The surface we are looking at is a patchwork of helices and loops, where exposed backbone lies among charged side chains and both ends of the chain come within a binder's reach. It belongs to a bacterial protein, putative 2'-deoxynucleoside 5'-phosphate N-hydrolase 1.

Here is the target: MDIYFAGSIRGGRDDKENYKRIIEQLKQHGTVLTEHIGSESLTSDGQTELSEQKIYQQDTDWIRQADIVIAEVTQASLGVGYELGFAEALGKRVVCLFNTESEKSLSAMIRGNDYIEVIDYQNIDQTPGILEDIFKDHS

And here is our starting nanobody: QLQLVESGGGLVQAGGSMRLSCAASGFKYFYEMGWHRQAPGKQRELVAKIRGLFIDYDDSVKGRFTISRDNTKNTVYLQMNSLKVEDTAVYYCAATRKYGGVSTTYWGQGTQVTVSS

The predicted pose of the binder on its target:
Amino acid sequence: MDIYFAGSIRGGRDDKENYKRIIEQLKQHGTVLTEHIGSESLTSDGQTELSEQKIYQQDTDWIRQADIVIAEVTQASLGVGYELGFAEALGKRVVCLFNTESEKSLSAMIRGNDYIEVIDYQNIDQTPGILEDIFKDHS
Amino acid sequence: QLQLVESGGGLVQAGGSMRLSCAASGFKYFYEMGWHRQAPGKQRELVAKIRGLFIDYDDSVKGRFTISRDNTKNTVYLQMNSLKVEDTAVYYCAATRKYGGVSTTYWGQGTQVTVSS
């Protein structure tokens, strides 16, 4: 089972901690292709364009490889939004996790899309049970 | 247990319309869903299939049939308009799972569509 995890690199400290917890939980269900987010921006100006091209190519290749895309979408992200659309176009299973206690709203482009499974949660402690339910189809 | 339950078949006059539905249960997700048909004395043939944003139709039904999918109900639909006598067949729902590089296709029992002149 190959899993692509998508999450915002612009999220706050709590978001990053939640992403880490979700990634560790996902590792119990398969290989997580994206174990870290946003660390590849450290190249020089001469390599910035190549690095961005490599990020795009690697991430889209991983989405092509994935059996499932899991996204944490509480923090809005153009990059995550693009990845979800790309995954849908390829016919990948797309599951989004949204924290309804966050005082944020989820874009109509995601919540209104009948292709995407949106699962609301209120507390990060719920995600182990949510993920087990997601993956029982593959056992 | 996996089930594909077709509905909506029956008798219709040429030029008429009919909508087929197929509800899938037992799994939360199918990679691809679609419809095939088998006329008397012929092999089963693809009518339409849908995978994400990709939709494929047999040439004989393009412009007359529309496939759609509701992932929240795990259901695929076939809207058939401008029906012709040659559309008479048993229509089979198909749903494909893809996991670890292996594809498996599941079939419904079929529903008869009869188009009378």
């Amino acid at each position: 089972m190959d899993i692509y995890f998508a999450g915002s690199i612009r999220g706050g400290r709590d978001d990053k901690e939640n992403y880490k917890r979700i990634i560790e939980q996902l590792k119990q269900h398969g290989t997580v292709l994206t174990e870290h987010i946003g660390s590849e921006s450290l190249t020089s100006d001469g390599q910035t364009e190549l690095s961005e091209q490599k990020i795009y190519q690697q991430d889209t290749d991983w989405i092509r490889q994935a059996d499932i895309v899991i996204a944490e979408v509480t923090q809005a992200s153009l990059g995550v939004g693009y990845e979800l659309g790309f995954a849908e176009a390829l016919g990948k299973r797309v599951v989004c996790l949204f924290n309804t206690e966050s005082e944020k709203s989820l874009s109509a482009m995601i919540r209104g899309n009948d292709y995407i499974e949106v699962i609301d949660y209120q507390n990060i402690d719920q995600t182990p049970g949510i993920l087990e339910d997601i993956f029982k189809d593959h056992s | 247990q996996l089930q594909l339950v077709e509905s909506g078949g029956g008798l219709v006059q040429a030029g008429g319309s009919m909508r087929l539905s197929c509800a899938a249960s037992g799994f939360k997700y199918f990679y691809e869903m679609g419809w095939h048909r088998q006329a008397p004395g012929k092999q089963r043939e693809l009518v339409a299939k849908i995978r994400g944003l990709f939709i494929d139709y047999d040439d004989s039904v393009k412009g007359r049939f529309t496939i759609s999918r509701d992932n929240t109900k795990n259901t695929v639909y076939l809207q058939m308009n401008s029906l012709k006598v040659e559309d008479t067949a048993v229509y089979y729902c198909a749903a494909t799972r893809k996991y670890g590089g292996v594809s498996t296709t599941y079939w419904g029992q079929g529903t008869q569509v009869t188009v009378s002149s």

Residues are numbered sequentially along each chain, without an antibody scheme. Every verdict on binding comes from scoring a predicted interface, so structures and outcomes alike are computed, not measured. Each round mutates the best design so far, which we call the template.

## Round 1: Y29V and L53F

We begin with Y29V in CDR1 and L53F in CDR2, and the pair ranks lower than the template. Binder Y29 hydrogen-bonds to the backbone of target G91 and R93 and leans on R93, while binder L53 rests against target E88 and A89. The variant cannot be placed reliably, and we cannot yet apportion the blame.

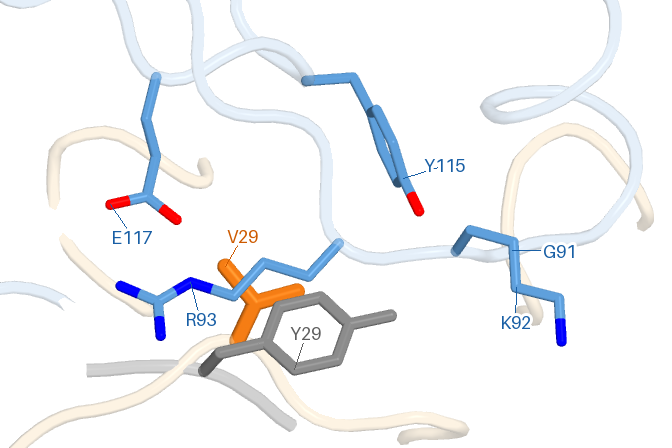
Y29V is overlaid on the earlier pose, with the old side chain gray, the new one orange, and target G91, K92, R93, Y115 and E117 blue. Here and below, any dashes link polar atoms that lie close in one sampled model; the discussion ignores those that don't recur across predictions.

## Round 2: Y31K

With Y31K, also in CDR1, computed binding goes down. The tyrosine lies against target G91, but the lysine variant has no trustworthy pose. Perhaps a positive charge is unwelcome beside a target loop carrying K92 and R93.

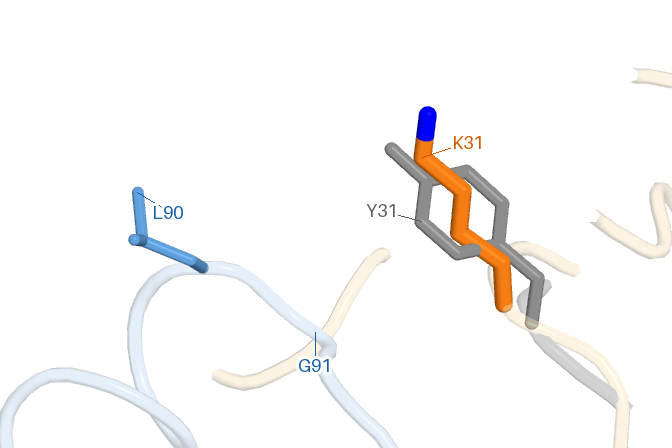
Y31K is shown beside target L90 and G91.

## Round 3: Y31P

Y31P is disfavored by the calculation. The model is too uncertain to say what replaces the tyrosine's contact with target G91. Proline restricts the backbone and cannot donate a hydrogen bond, and either could matter.

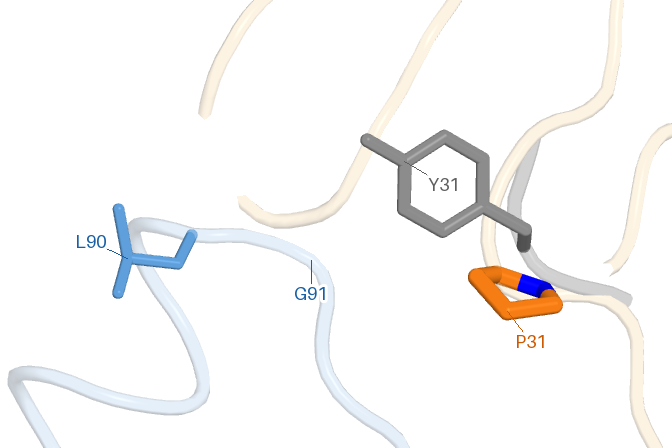
Y31P appears with target L90 and G91.

## Round 4: Y29V

Y29V alone is predicted to bind more weakly, so it hurts even without L53F. No dependable pose emerges, but a short, branched valine probably cannot reach target G91 and R93 as the tyrosine does.

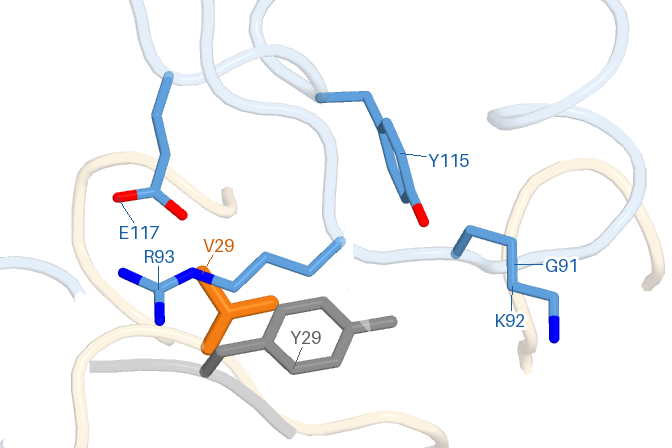
Y29V is laid onto the earlier pose near target G91, K92, R93 and Y115.

## Round 5: Y31N

Next comes Y31N, which ranks higher and becomes the template. Where tyrosine simply rests on target G91, asparagine hydrogen-bonds to its backbone. A short amide plausibly suits this exposed backbone better than tyrosine, lysine or proline does. The neighbors shift too: binder Y29 gains contact with target Y115 but loses its bond to R93, binder K28 lets go of target D137, and binder K98 approaches target K92.

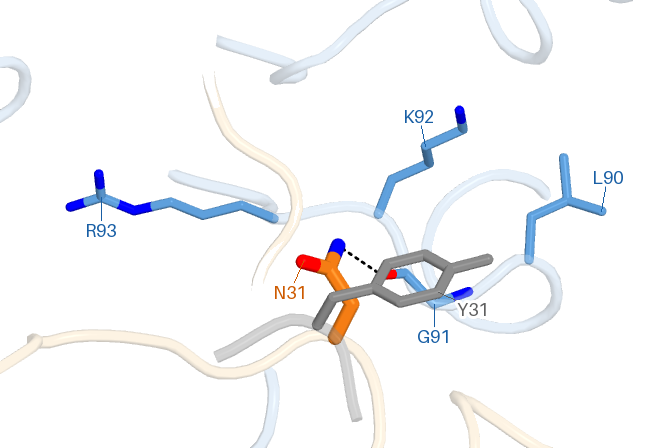
Y31N is shown against target L90, G91, K92 and R93.

## Round 6: R51Y

R51Y, in CDR2, leaves computed binding about level, and the template stays. The arginine's hydrogen bond to the backbone of target L90 gives way to glancing contact with A89 and G91. Meanwhile binder K28 and R97 gain hydrogen bonds to target D137, which may offset the loss.

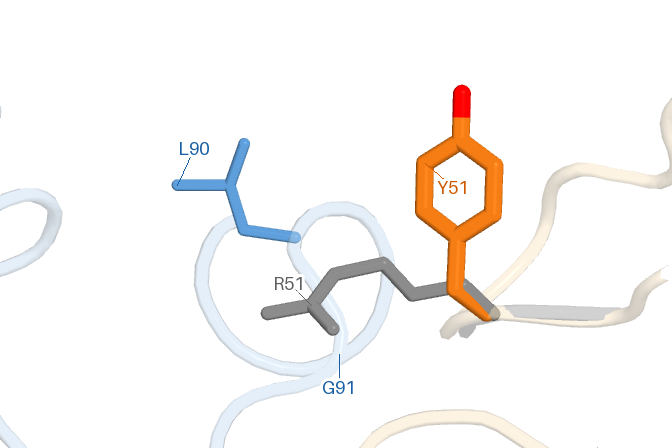
R51Y is drawn beside target L90 and G91.

## Round 7: L53K and K98Y

Pair L53K in CDR2 with K98Y in CDR3, and the design is far inferior by the score. In the template, L53 sits on target E88 and A89, and binder K98 lies near the like charge of target K92. Losing the leucine's nonpolar contact may be costly, but without a credible pose or separate mutations we cannot tell.

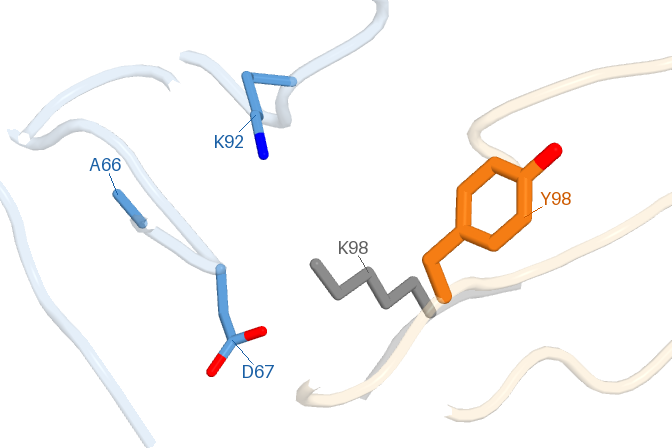
K98Y is overlaid on the earlier pose near target A66, D67 and K92.

## Round 8: Y29Q and K98N

Y29Q with K98N ranks about the same and is not kept. Glutamine still touches target Y115 but gives up the tyrosine's hydrogen bonds and its packing against K92 and R93. Asparagine only grazes target D67 and removes a positive charge near K92, while binder K28 gains a salt bridge to target E117. Gains and losses may be cancelling.

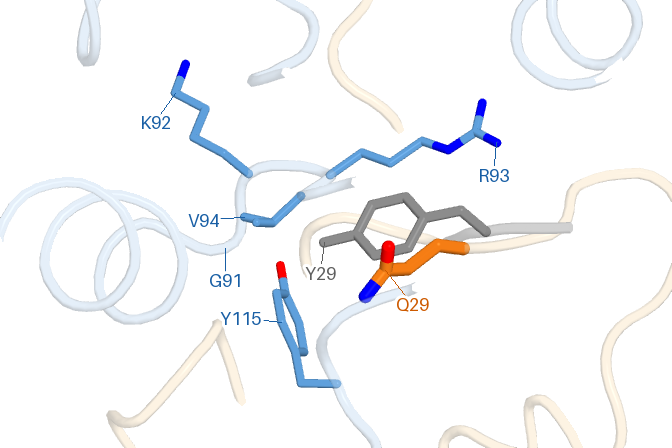
Y29Q is shown among target G91, K92, R93, V94 and Y115.

## Round 9: R51V and G100D

With R51V in CDR2 and G100D in CDR3, computed binding goes up, and both enter the template. Valine loses the arginine's bond to target L90 and only brushes that stretch. Where glycine scarcely meets target M1 and D67, aspartate hydrogen-bonds to the backbone of M1, and its own backbone bonds to D67, although this brings two negative charges close. Binder K98 also no longer crowds target K92. The new bonds are an appealing explanation, but neither mutation is tested alone.

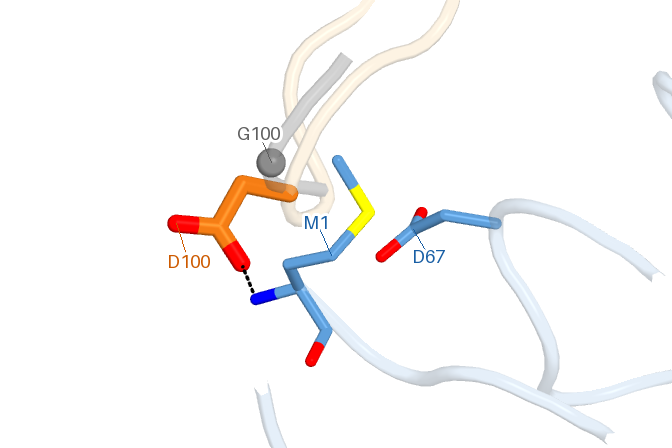
G100D is drawn with target M1 and D67.

## Round 10: F27H

F27H, in CDR1, is predicted to bind more weakly. Phenylalanine presses against target D137, whereas histidine hardly reaches it. The smaller, more polar ring seems to cover this bit of helix less well.

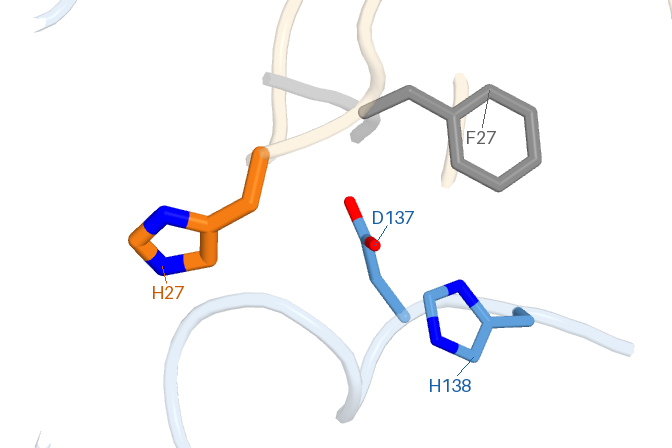
F27H appears beside target D137 and H138.

## Round 11: G52F

After G52F in CDR2, computed binding goes down sharply. The glycine makes only faint contact with target E88, A89 and G91, and the variant finds no convincing placement. There may be no room for a ring here, or the loop may need glycine's backbone freedom.

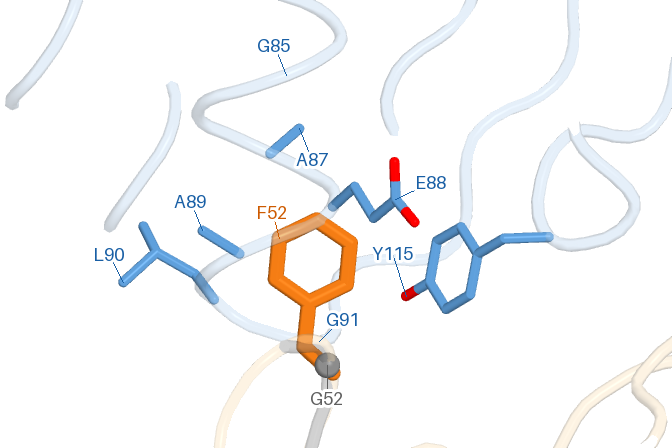
G52F is laid onto the earlier pose near target E88, A89, L90, G91 and Y115.

## Round 12: D100N

D100N ranks far lower than the template. Aspartate 100 hydrogen-bonds with target M1 and D67, and we might expect asparagine to do the same while easing the repulsion from D67. Instead the pose becomes unreliable, and the contacts do not explain why.

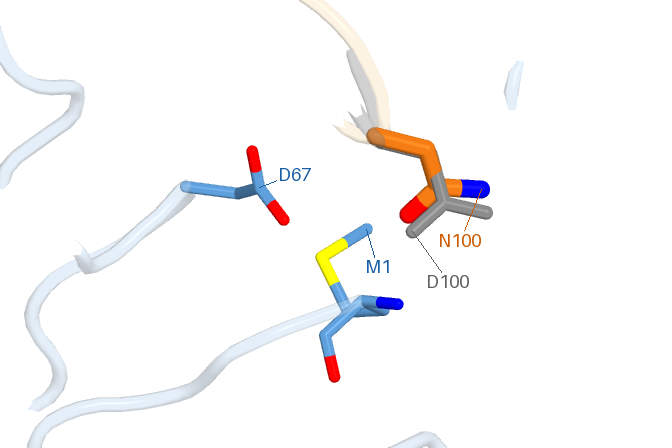
D100N is overlaid on the earlier pose beside target M1 and D67.

## Round 13: Y29F

Y29F is predicted to bind more tightly, and we carry it forward. Removing the hydroxyl costs the hydrogen bonds to target Y115 and the backbone of G91 and K92, yet the ring stays nestled against K92, R93 and Y115. Packing is probably what counts, and the hydroxyl's bonds may not repay the cost of taking it out of water.

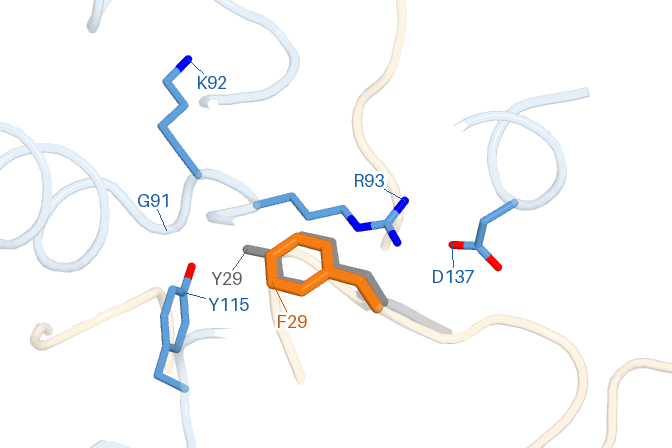
Y29F is shown among target G91, K92, R93, Y115 and D137.

## Round 14: Y99V

Y99V, in CDR3, is roughly equal by the score, so the template keeps its tyrosine. That residue lies against target M1 and H138 and bonds to the backbone of H138, while valine merely skims them and D67. Apparently those contacts add less than their appearance suggests.

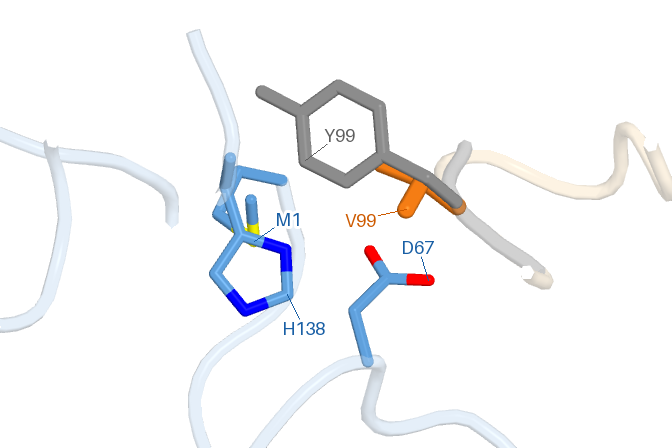
Y99V is drawn with target M1, D67 and H138.

## Round 15: F29A

The calculation strongly disfavors F29A. We have no reliable model of the variant, but a methyl group can hardly replace a ring spanning target K92, R93 and Y115. Together with valine's decline, this suggests that the position needs reach, which the glutamine of round 8 partly supplies.

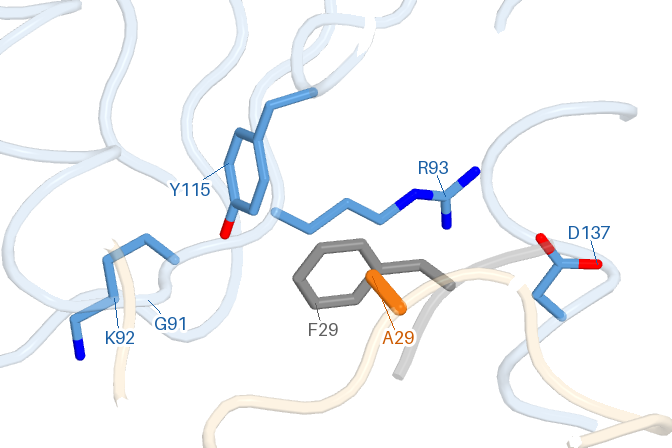
F29A appears among target G91, K92, R93, Y115 and D137.

## Round 16: D100Q

With D100Q, computed binding holds about steady, and the template is unchanged. Glutamine trades the hydrogen bond to target M1 for packing against it and keeps its backbone bond to target D67, which binder Y99 now also contacts. A negative charge therefore seems dispensable, and its loss alone cannot explain round 12.

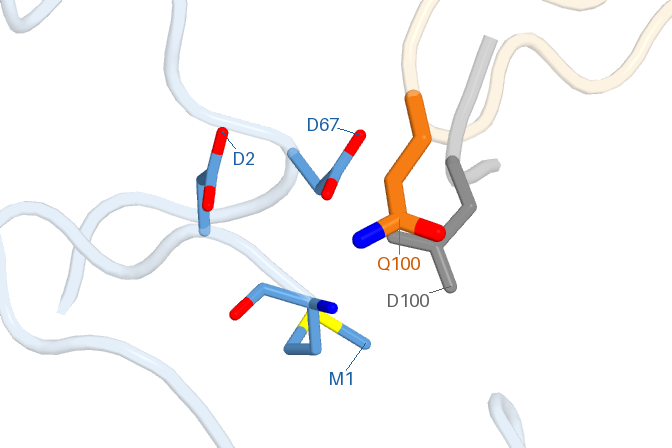
D100Q is shown beside target M1, D2 and D67.

## Round 17: N31H and D100W

Together, N31H and D100W are inferior by the score. Histidine loses the asparagine's bond to target G91 and only grazes G91 and D67. Tryptophan, like glutamine, rests on target M1 and keeps the backbone bond to D67, but binder Y99 loses its bond to target H138. Either mutation could be responsible.

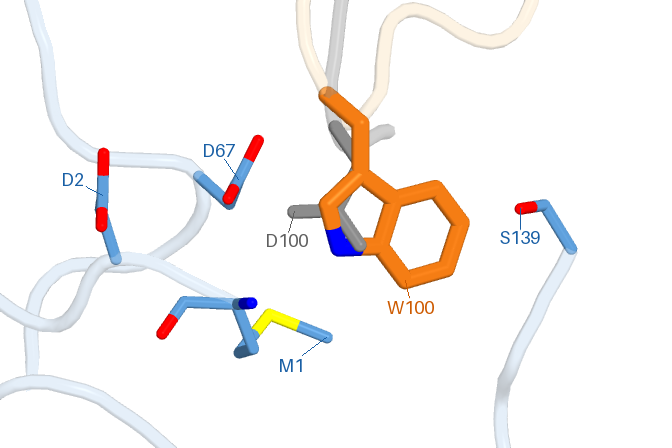
D100W is drawn with target M1, D2, D67 and S139.

## The design and what the target asks for

The best design overall is the template from round 13, carrying Y29F, Y31N, R51V and G100D. It ranks far higher than the start, and its predicted interface is moderately confident.

Its sequence is: QLQLVESGGGLVQAGGSMRLSCAASGFKFFNEMGWHRQAPGKQRELVAKIVGLFIDYDDSVKGRFTISRDNTKNTVYLQMNSLKVEDTAVYYCAATRKYDGVSTTYWGQGTQVTVSS

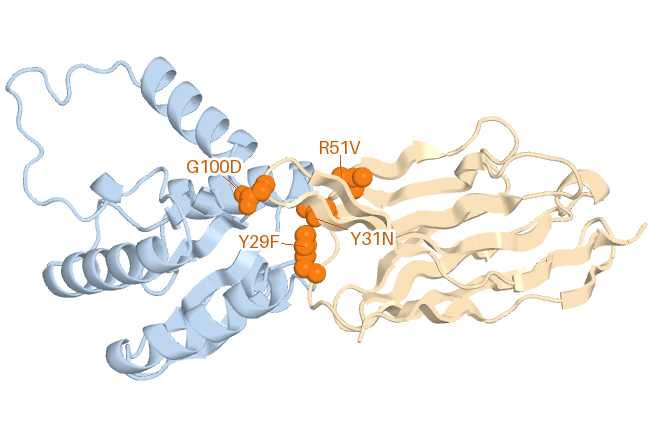
The whole complex shows the target in pale blue and the binder in pale orange, with side chains that differ from the start as orange spheres.

So what does this surface want? In CDR1, the predictions favor phenylalanine at 29 against target K92, R93 and Y115, a short amide at 31 bonding to the backbone of target G91, and phenylalanine at 27 against target D137. In CDR2 they favor glycine at 52 and, less certainly, leucine at 53 on target E88 and A89, while position 51 appears tolerant.

In CDR3 they favor aspartate or glutamine at 100, facing target M1 and D67, and accept tyrosine or valine at 99. Binder K28 and R97 also engage target D137, and framework N71 and T72 meet target D114, though no round tests them.

The calculation argues against short side chains at binder position 29, lysine or proline at 31, histidine at 27, a bulky ring at 52 and, for reasons the contacts leave open, asparagine at 100.